The binder covered a surface of the phosphomevalonate dehydratase small subunit-like domain-containing protein from Burkholderiales where strands and their adjoining loops met a largely hydrophobic helical patch. All complexes described here were modeled, and the binding outcomes were predicted from them rather than measured.

Target sequence: MNRDLPVLRALRSLPDKVVGEALVSNDAISMRYDVDASTGKVVRPSHDLYGQSISGKVLIFKNTKGGVATGWALLNLKSRGTAPIALVCDTTNPVFVQGAALAGLPIMDGFRESPRSAVRTGDVVELDGISGELKVLRRGAGGQ

Starting binder sequence: DDDDDDDRRDRRRLRIYRRLKRELRRKGRRLERIGRQIERAAAKGKNGKELEELLEEFEEKQEELNKLAAKLVRKGFVRR

A model of the two together, with the target as the first chain:
């Protein structure tokens, strides 16, 4: 049944648990400038998620762009119901992690194996921030 | 032994983290309400003094939340 589904371990994670559908980007993202807060859609045409909504997803991406306003943007998305349910990054900075904490969003970084290469869009993943594990529970049809 | 001590530290850290998260969530909801008050005031063309007072309160509460979030990150976003 379970084949060689990936299990990855983050170096750092807020100690929260969540299960959700992955949305994978190979780009950096600005929560303030790249995302329409009312829909959760990525609105920058050059972004690889252009036209797709991050709402309710386990968002897996490279890193964030921008500074202090990122926390406010995440909180705004959360209050509008368009925020992702978790953030999985190659790297983070302290300001972005504080923004995730402000918005109550689980966040991980510092993987030895990049989650962007191991996880596909549409996969159902479990983020266990206590252990630091990110598990693919099943592959999605949409991962192509 | 060392395993038992690590477990106790982890449980204590998680308890502190969860308490800070609850506090942050409560204060965050207050900030959201002030933000909506600002949006409504601006939409109605309220005078600048009322809007300035709301913006000042928002900024003060935001700074309080930033400090609390920084503490929560120090307690929770640690090496596994």
């Amino acid at each position: 049944m379970n084949r060689d589904l990936p299990v990855l371990r983050a170096l750092r994670s807020l100690p929260d648990k969540v299960v959700g559908e992955a949305l994978v980007s190979n780009d950096a993202i600005s929560m303030r400038y790249d995302v329409d807060a009312s829909t959760g859609k990525v609105v920058r045409p050059s972004h690889d998620l252009y036209g797709q909504s991050i709402s309710g997803k386990v968002l897996i991406f490279k890193n964030t762009k921008g500074g202090v306003a990122t926390g406010w943007a995440l909180l705004n998305l959360k209050s509008r119901g368009t925020a992702p349910i978790a953030l999985v990054c190659d790297t983070t900075n302290p300001v972005f992690v504080q923004g995730a904490a402000l918005a109550g969003l689980p966040i991980m970084d510092g993987f030895r194996e990049s989650p962007r290469s191991a996880v596909r869009t549409g996969d159902v993943v479990e983020l266990d921030g206590i252990s630091g594990e990110l598990k693919v529970l099943r592959r999605g049809a949409g991962g192509q | 032994d060392d395993d038992d001590d690590d477990d106790r530290r982890d449980r204590r850290r998680l308890r502190i983290y969860r308490r800070l998260k609850r506090e942050l969530r409560r204060k965050g909801r207050r900030l959201e309400r002030i933000g909506r008050q600002i949006e409504r005031a601006a939409a109605k063309g309220k005078n600048g003094k009322e809007l300035e007072e709301l913006l000042e309160e928002f900024e003060e509460k935001q700074e309080e939340l930033n400090k609390l979030a920084a503490k929560l990150v120090r307690k929770g976003f640690v090496r596994r």

The binder was an 80-residue miniprotein with two helices and a short tail. Its first helix ran past target Pro15 and Asp16, its second lay along target Trp72, Val97, Gln98 and Leu102, and its tail followed the target strand from Leu11 to Leu14. Each variant was made by changing the reference, meaning the best binder so far, and was compared with it.

## Variant 1: K21I, F77L

Binder Lys21 formed a salt bridge with target Asp16, while Phe77, in the binder's tail, sat among target Arg12, Ser13, Leu14, Val97, Ile107 and Asp109. With both replaced, predicted binding was much weaker. The variant could not be placed reliably, so either the lost charge or the lost ring may have been responsible.

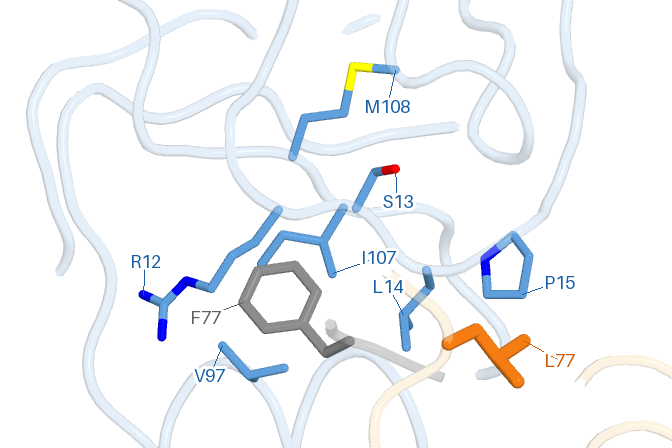
F77L overlaid on the reference pose, with the old side chain gray, the new one orange and target residues, including Leu14, Val97 and Ile107, blue. Each close-up shows one of several predicted models, with close polar atoms joined by dashes; the text goes by what most predictions agree on, which may be fewer bonds.

## Variant 2: Y17N, A69N

On the binder's first helix, Tyr17 lay against target Leu14, Pro15 and Asp16, hydrogen-bonding to the last. On its second, Ala69 met target Gln98 and Leu102. The predicted effect was strongly negative, and no trustworthy complex emerged. Small, polar asparagine was plausibly a poor partner for the nonpolar surface at either site.

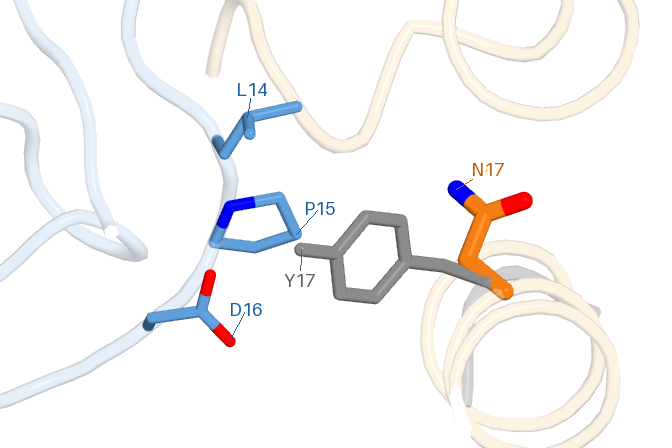
Y17N overlaid on the reference pose beside target Leu14, Pro15 and Asp16.

## Variant 3: L72F, F77H

Binder Leu72 only grazed target Leu14 and Ala101, whereas binder Phe77 occupied the site lined by target Leu14, Val97 and Ile107. Predicted binding became far weaker, leaving the binder's position uncertain. Histidine may have been too small and polar for that site, or the new phenylalanine too bulky.

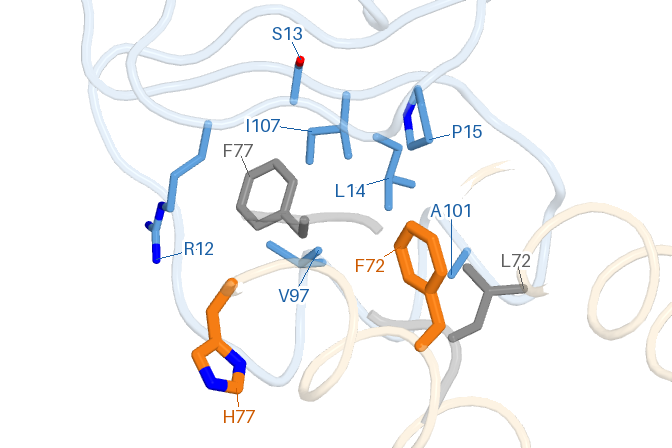
F77H and L72F superimposed on the reference pose, with target Leu14, Val97, Ala101 and Ile107.

## Variant 4: Y17I, R18K

Binder Tyr17 covered target Leu14 through Asp16, and its neighbor Arg18 brushed target Ile130. The pair had a large negative predicted effect. There was no dependable model to inspect, but replacing a hydrogen-bonding ring with a short, branched side chain seemed a likelier cause than exchanging two positive residues.

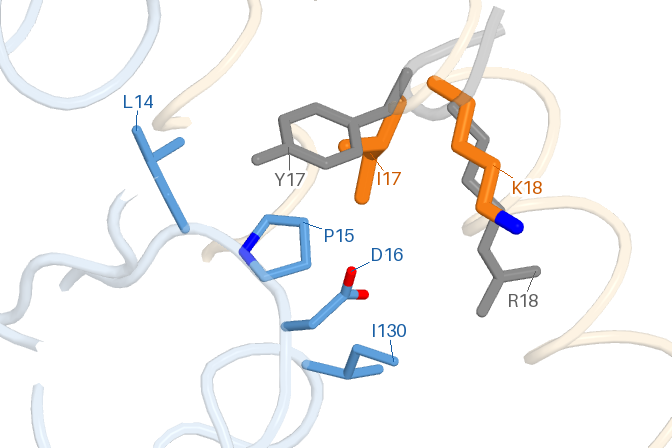
Y17I and R18K with target Leu14, Pro15, Asp16 and Ile130.

## Variant 5: Y17W, F58M

These changes enlarged the ring of binder Tyr17, beside target Pro15, and removed that of binder Phe58, which rested on target Trp72. Much weaker binding was predicted, with no settled arrangement of the partners. Tryptophan may have fitted poorly, although the lost aromatic contact could also have mattered.

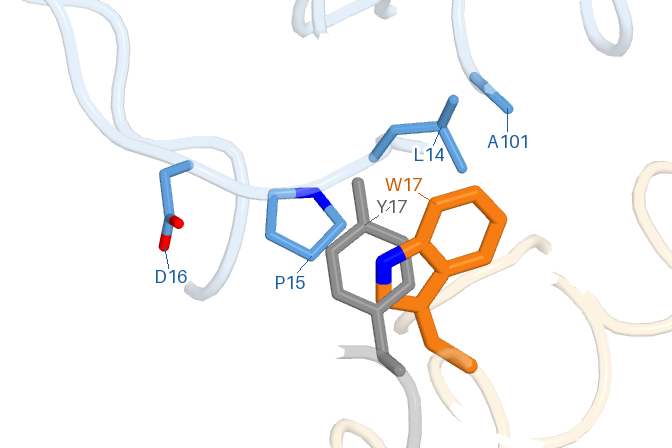
Y17W near target Leu14, Pro15, Asp16 and Ala101.

## Variant 6: Y17W, A70S

The same replacement of binder Tyr17 came with a change at binder Ala70, which touched target Gln98. The predicted effect was again strongly negative and the placement unreliable. Tryptophan was never tested alone, but its appearance in both variants suggested that this position needed more than just an aromatic ring.

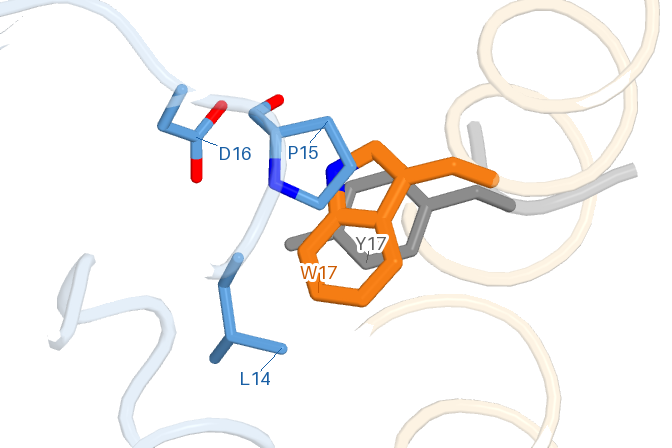
Y17W beside target Leu14, Pro15 and Asp16.

## Variant 7: R18Y, V78A

Binder Arg18 had only marginal contact with target Ile130, as did binder Val78 with target Leu11 through Ser13. Predicted binding was essentially unchanged, and the starting design remained the reference. Binder Tyr18 hydrogen-bonded to the backbone of target Pro15, and binder Ala78 made a main-chain hydrogen bond with target Ser13, but these brought no evident net gain.

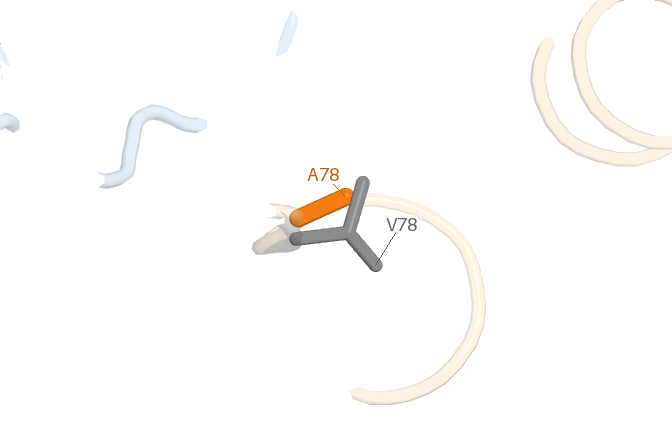
V78A, with no target residue near enough to draw.

## Variant 8: L72I, F77Y

Binder Leu72 skimmed target Leu14 and Ala101, and binder Phe77 sat between the target's Arg12 to Leu14 stretch and its Val97, Ile107 and Asp109. Predicted binding was much stronger, and this variant became the reference.

Binder Tyr77 kept the ring's contacts and added hydrogen bonds to the side chain and backbone of target Asp109, while binder Ile72 settled against target Ala101. Binder Asp10 and Arg13 also gained contacts, though binder Leu65 and Arg80 lost some. A hydroxyl that found polar partners without sacrificing ring packing was a plausible explanation, but the two changes were not separated.

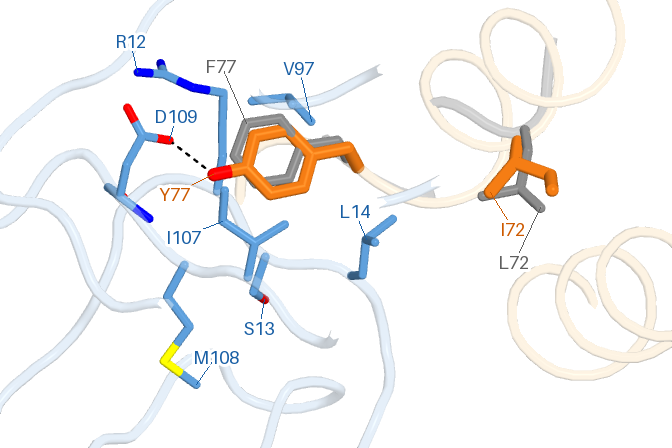
F77Y and L72I with target Arg12, Leu14, Val97, Ile107 and Asp109.

## Variant 9: K21Q, G76T

Binder Lys21 was paired with target Asp16, and Gly76, ending the binder's second helix, lightly touched target Ser13 through Pro15. The predicted effect was positive, so both changes were carried forward.

Binder Gln21 hydrogen-bonded to the backbone of target Ala101, while binder Thr76 stayed peripheral. Target Asp16 lost its contact with binder Tyr17 but formed a salt bridge with binder Arg18. Binder Tyr17 and Asn66 gained hydrogen bonds to the target's Pro15 backbone and Trp72, respectively. The benefit may have come from adding polar links while another residue took over the salt bridge.

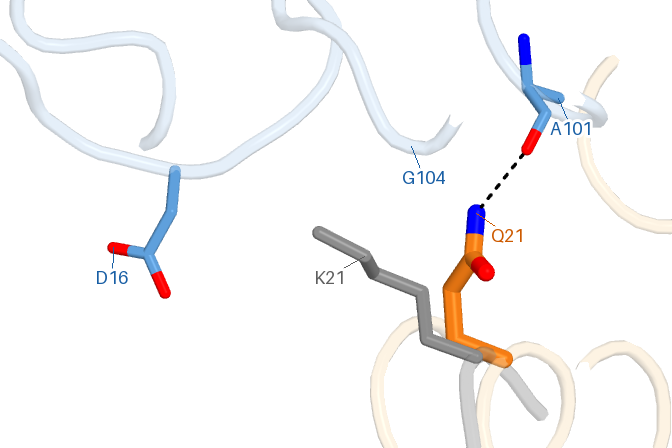
K21Q with target Asp16, Ala101 and Gly104.

## Variant 10: G28L, Q62K, A69L, R79P

In the binder, Gly28 had no persistent contact, Gln62 leaned on target Trp72, Ala69 met target Gln98 and Leu102, and Arg79 touched target Leu11. Stronger binding was predicted, and all four changes entered the reference.

Binder Leu28 reached target Trp72 and Leu75, binder Leu69 added target Ala101, and binder Pro79 added target Arg12. Binder Lys62 and Asn66 largely or wholly lost contact with target Trp72. The leucines probably covered more hydrophobic surface, and proline may have stiffened the tail, but no single change could be credited.

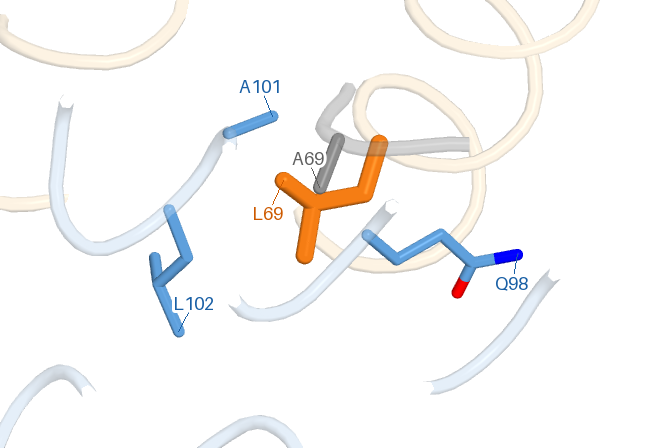
A69L with target Gln98, Ala101 and Leu102.

## Variant 11: L65F, A70K, V73L, R80M

Binder Leu65 contacted target Trp72, binder Ala70 grazed target Gln98, and binder Val73 lay on target Val97 and Gln98. Binder Arg80 bonded to the backbones of target Leu11 and Ser131, close to the like charge of target Arg9. The predicted effect was negative.

Binder Phe65 and Leu73 reached target Leu102 and Pro94, respectively, and binder Met80 removed the repulsion but lost the bond to target Ser131. Meanwhile, binder Leu28 lost target Leu75, and binder Leu69 lost target Ala101 and Leu102. The larger side chains may have displaced well-seated neighbors.

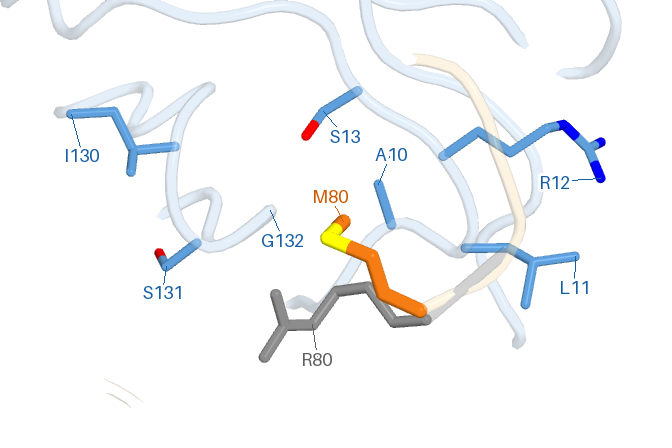
R80M with target Leu11, Arg12, Ser13 and Ser131.

## Variant 12: L14A, R40K

Binder Leu14 rested against target Pro15 and Ile130, while binder Arg40 had no lasting contact. Predicted binding stayed about the same, and the reference was kept. Binder Ala14 still touched target Ile130, suggesting that a large side chain was unnecessary there.

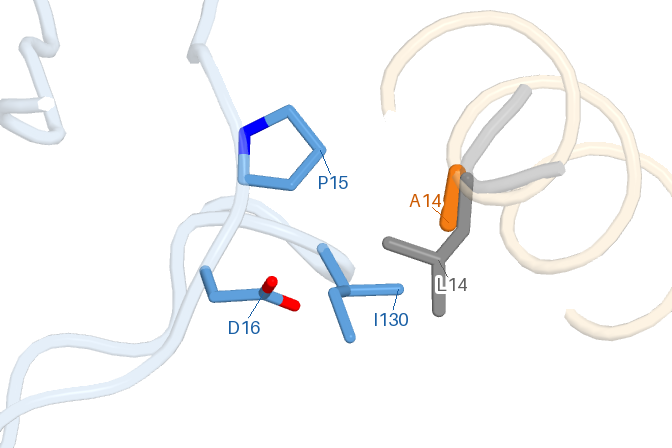
L14A with target Pro15, Asp16 and Ile130.

## Variant 13: L14E, Q21E

Glutamate replaced both binder Leu14, next to target Pro15 and Ile130, and binder Gln21, which bonded to the backbone of target Ala101. The result was weaker predicted binding. Binder Glu14 sat near the negative charge of target Asp16, and binder Glu21 lost the backbone bond, although binder Arg25 picked one up. Both charge repulsion and a carboxylate's inability to donate a hydrogen bond could have contributed.

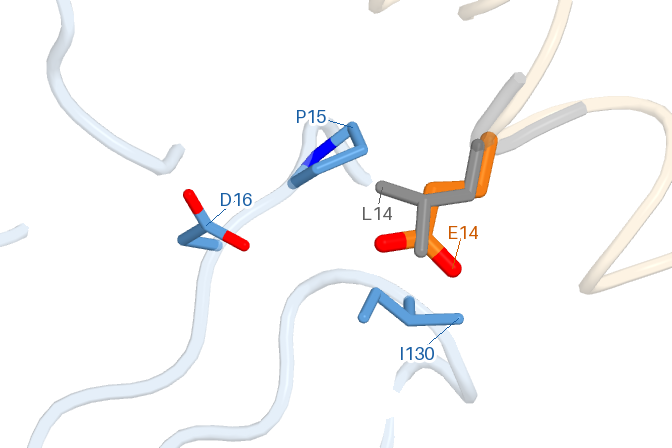
L14E beside target Pro15, Asp16 and Ile130.

## Variant 14: R9E, L14A

Binder Arg9 did not engage the target, and binder Leu14 touched target Pro15 and Ile130. The predicted effect was neutral, so neither change was retained. Binder Glu9 stayed clear, and binder Ala14 kept the leucine's partners, again implying tolerance for a small residue.

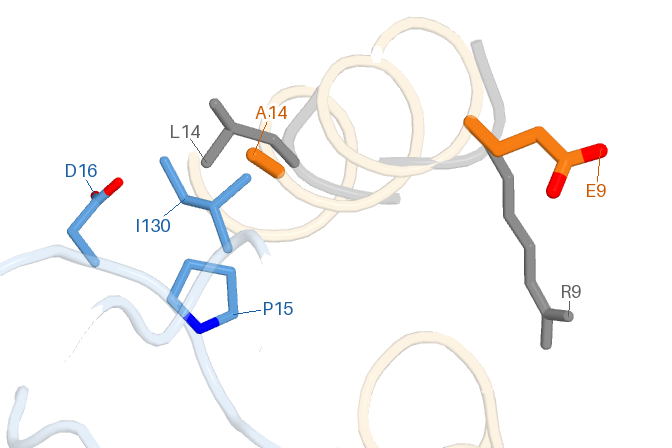
L14A and R9E with target Pro15, Asp16 and Ile130.

## Variant 15: D3E, R9E

Neither Asp3 nor Arg9, early in the binder's first helix, made regular contact with the target. Predicted binding hardly moved, and the reference stood. Both glutamates also remained outside the interface, which probably explained the indifference.

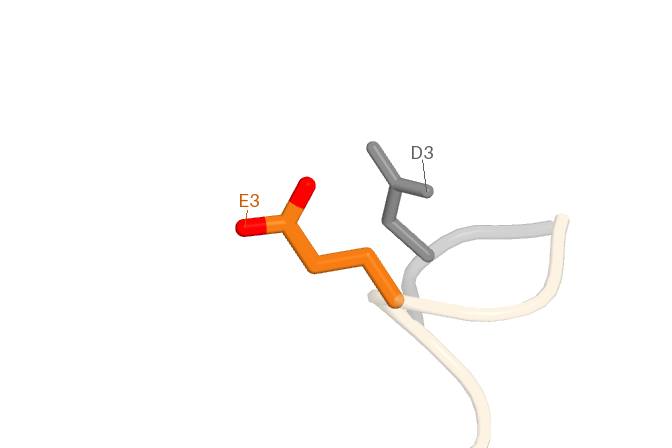
D3E, with no target residue within drawing range.

## Variant 16: D10R, Y17N, V73F, Y77H

Binder Asp10 touched target Ile130, binder Tyr17 covered target Leu14 and Pro15, and binder Val73 met target Val97 and Gln98. Binder Tyr77 filled its site and bonded to target Asp109. Far weaker binding was predicted, and the complex could not be modeled with confidence. Losing the tyrosines was a likely cause, since asparagine at binder position 17 and histidine at 77 had each accompanied large predicted losses before.

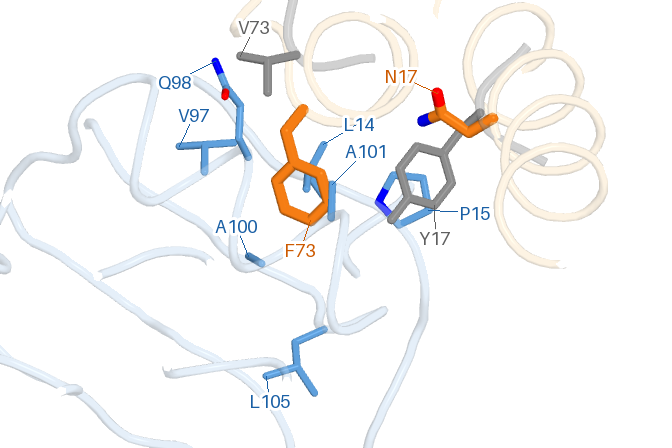
V73F and Y17N overlaid on the reference pose, with target Leu14, Pro15, Val97 and Gln98.

## Variant 17: R18N, L28I, L65R, A70D

Binder Arg18 formed the salt bridge with target Asp16. Binder Leu28 and Leu65 both contacted target Trp72, the former also reaching target Leu75, and binder Ala70 brushed target Gln98. Together the changes had a negative predicted effect.

The salt bridge vanished, binder Ile28 merely grazed target Leu102, and binder Leu69 lost target Ala101. Binder Arg65 still lay on target Trp72, and binder Asp70 remained marginal. The lost charge pair and thinner hydrophobic coverage were both plausible causes.

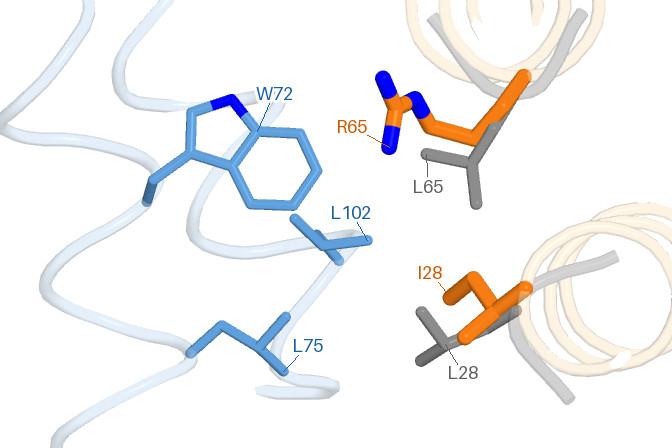
L28I and L65R with target Trp72, Leu75 and Leu102.

## Variant 18: R40K, L68F

Binder Arg40 and Leu68, one on each helix, had no stable partner on the target. No appreciable difference in binding was predicted, and the changes were not kept. Neither replacement engaged the target, so the added ring apparently had no target surface to bury.

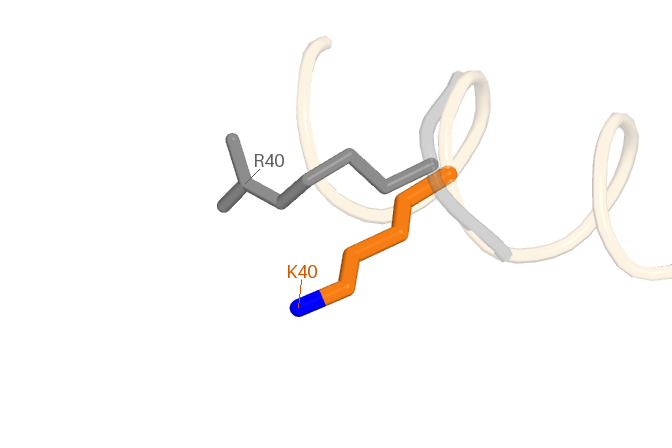
R40K, with no target residue close enough to show.

## Variant 19: Y17L, L24W, L28I, L65N

Binder Tyr17 lay over target Leu14 and Pro15, binder Leu24 met target Leu102, and binder Leu28 and Leu65 shared target Trp72. The predicted effect was strongly negative. Without a credible pose the cause remained open, but the changes removed the tyrosine ring and altered the size, shape or polarity of the leucines facing the helical patch.

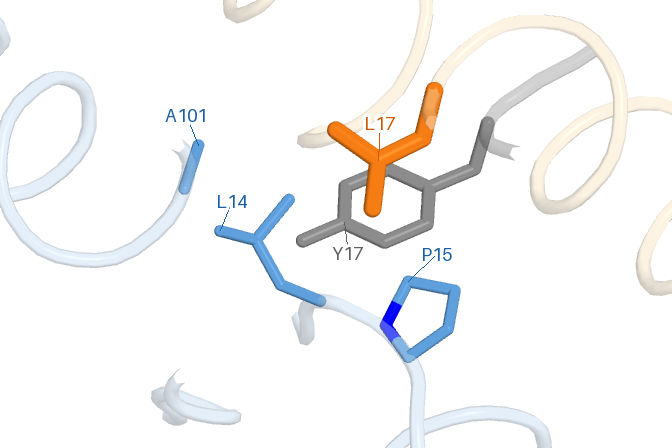
Y17L with target Leu14, Pro15 and Ala101.

## What the predictions favored

The best design was variant 10, which carried K21Q, G28L, Q62K, A69L, L72I, G76T, F77Y and R79P. Its interface was modeled confidently, and its predicted binding was much stronger than that of the starting design.

Final binder sequence: DDDDDDDRRDRRRLRIYRRLQRELRRKLRRLERIGRQIERAAAKGKNGKELEELLEEFEEKKEELNKLLAKIVRKTYVPR

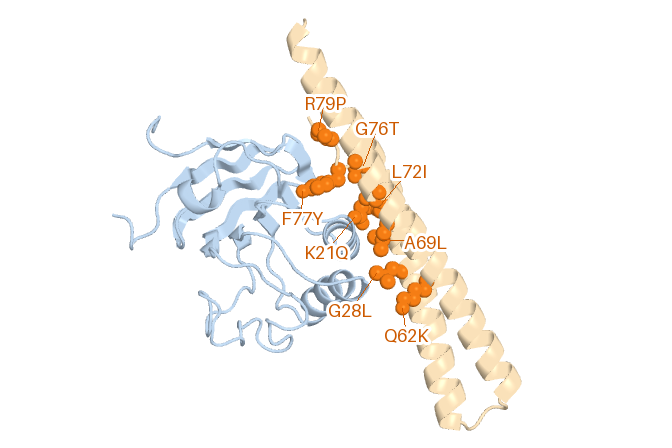
The final complex, with the target pale blue, the binder pale orange and side chains that differ from the start shown as orange spheres.

The predictions favored tyrosines at binder positions 17 and 77. The first covered target Leu14 and Pro15, and the second combined packing against target Leu14, Val97 and Ile107 with hydrogen bonds to target Asp109. Along the target's helical patch, they favored aliphatic binder residues: leucines at 28 and 65 against target Trp72, leucines at 24 and 69 against target Leu102, and valine at 73 against target Val97. The preferred polar arrangement had a positive residue at binder position 18 for target Asp16, a hydrogen-bond donor at 21 for the backbone of target Ala101, and a tail whose main chain paired with target Leu11.

Although changes were always tested in groups, the predictions argued against replacing binder Tyr17, putting leucine or histidine at binder position 77, placing negative charge near target Asp16, or adding bulk to the already covered helical patch. Binder position 14 tolerated alanine, and the changes tried at the noncontacting binder positions 3, 9, 40 and 68 offered no predicted gain.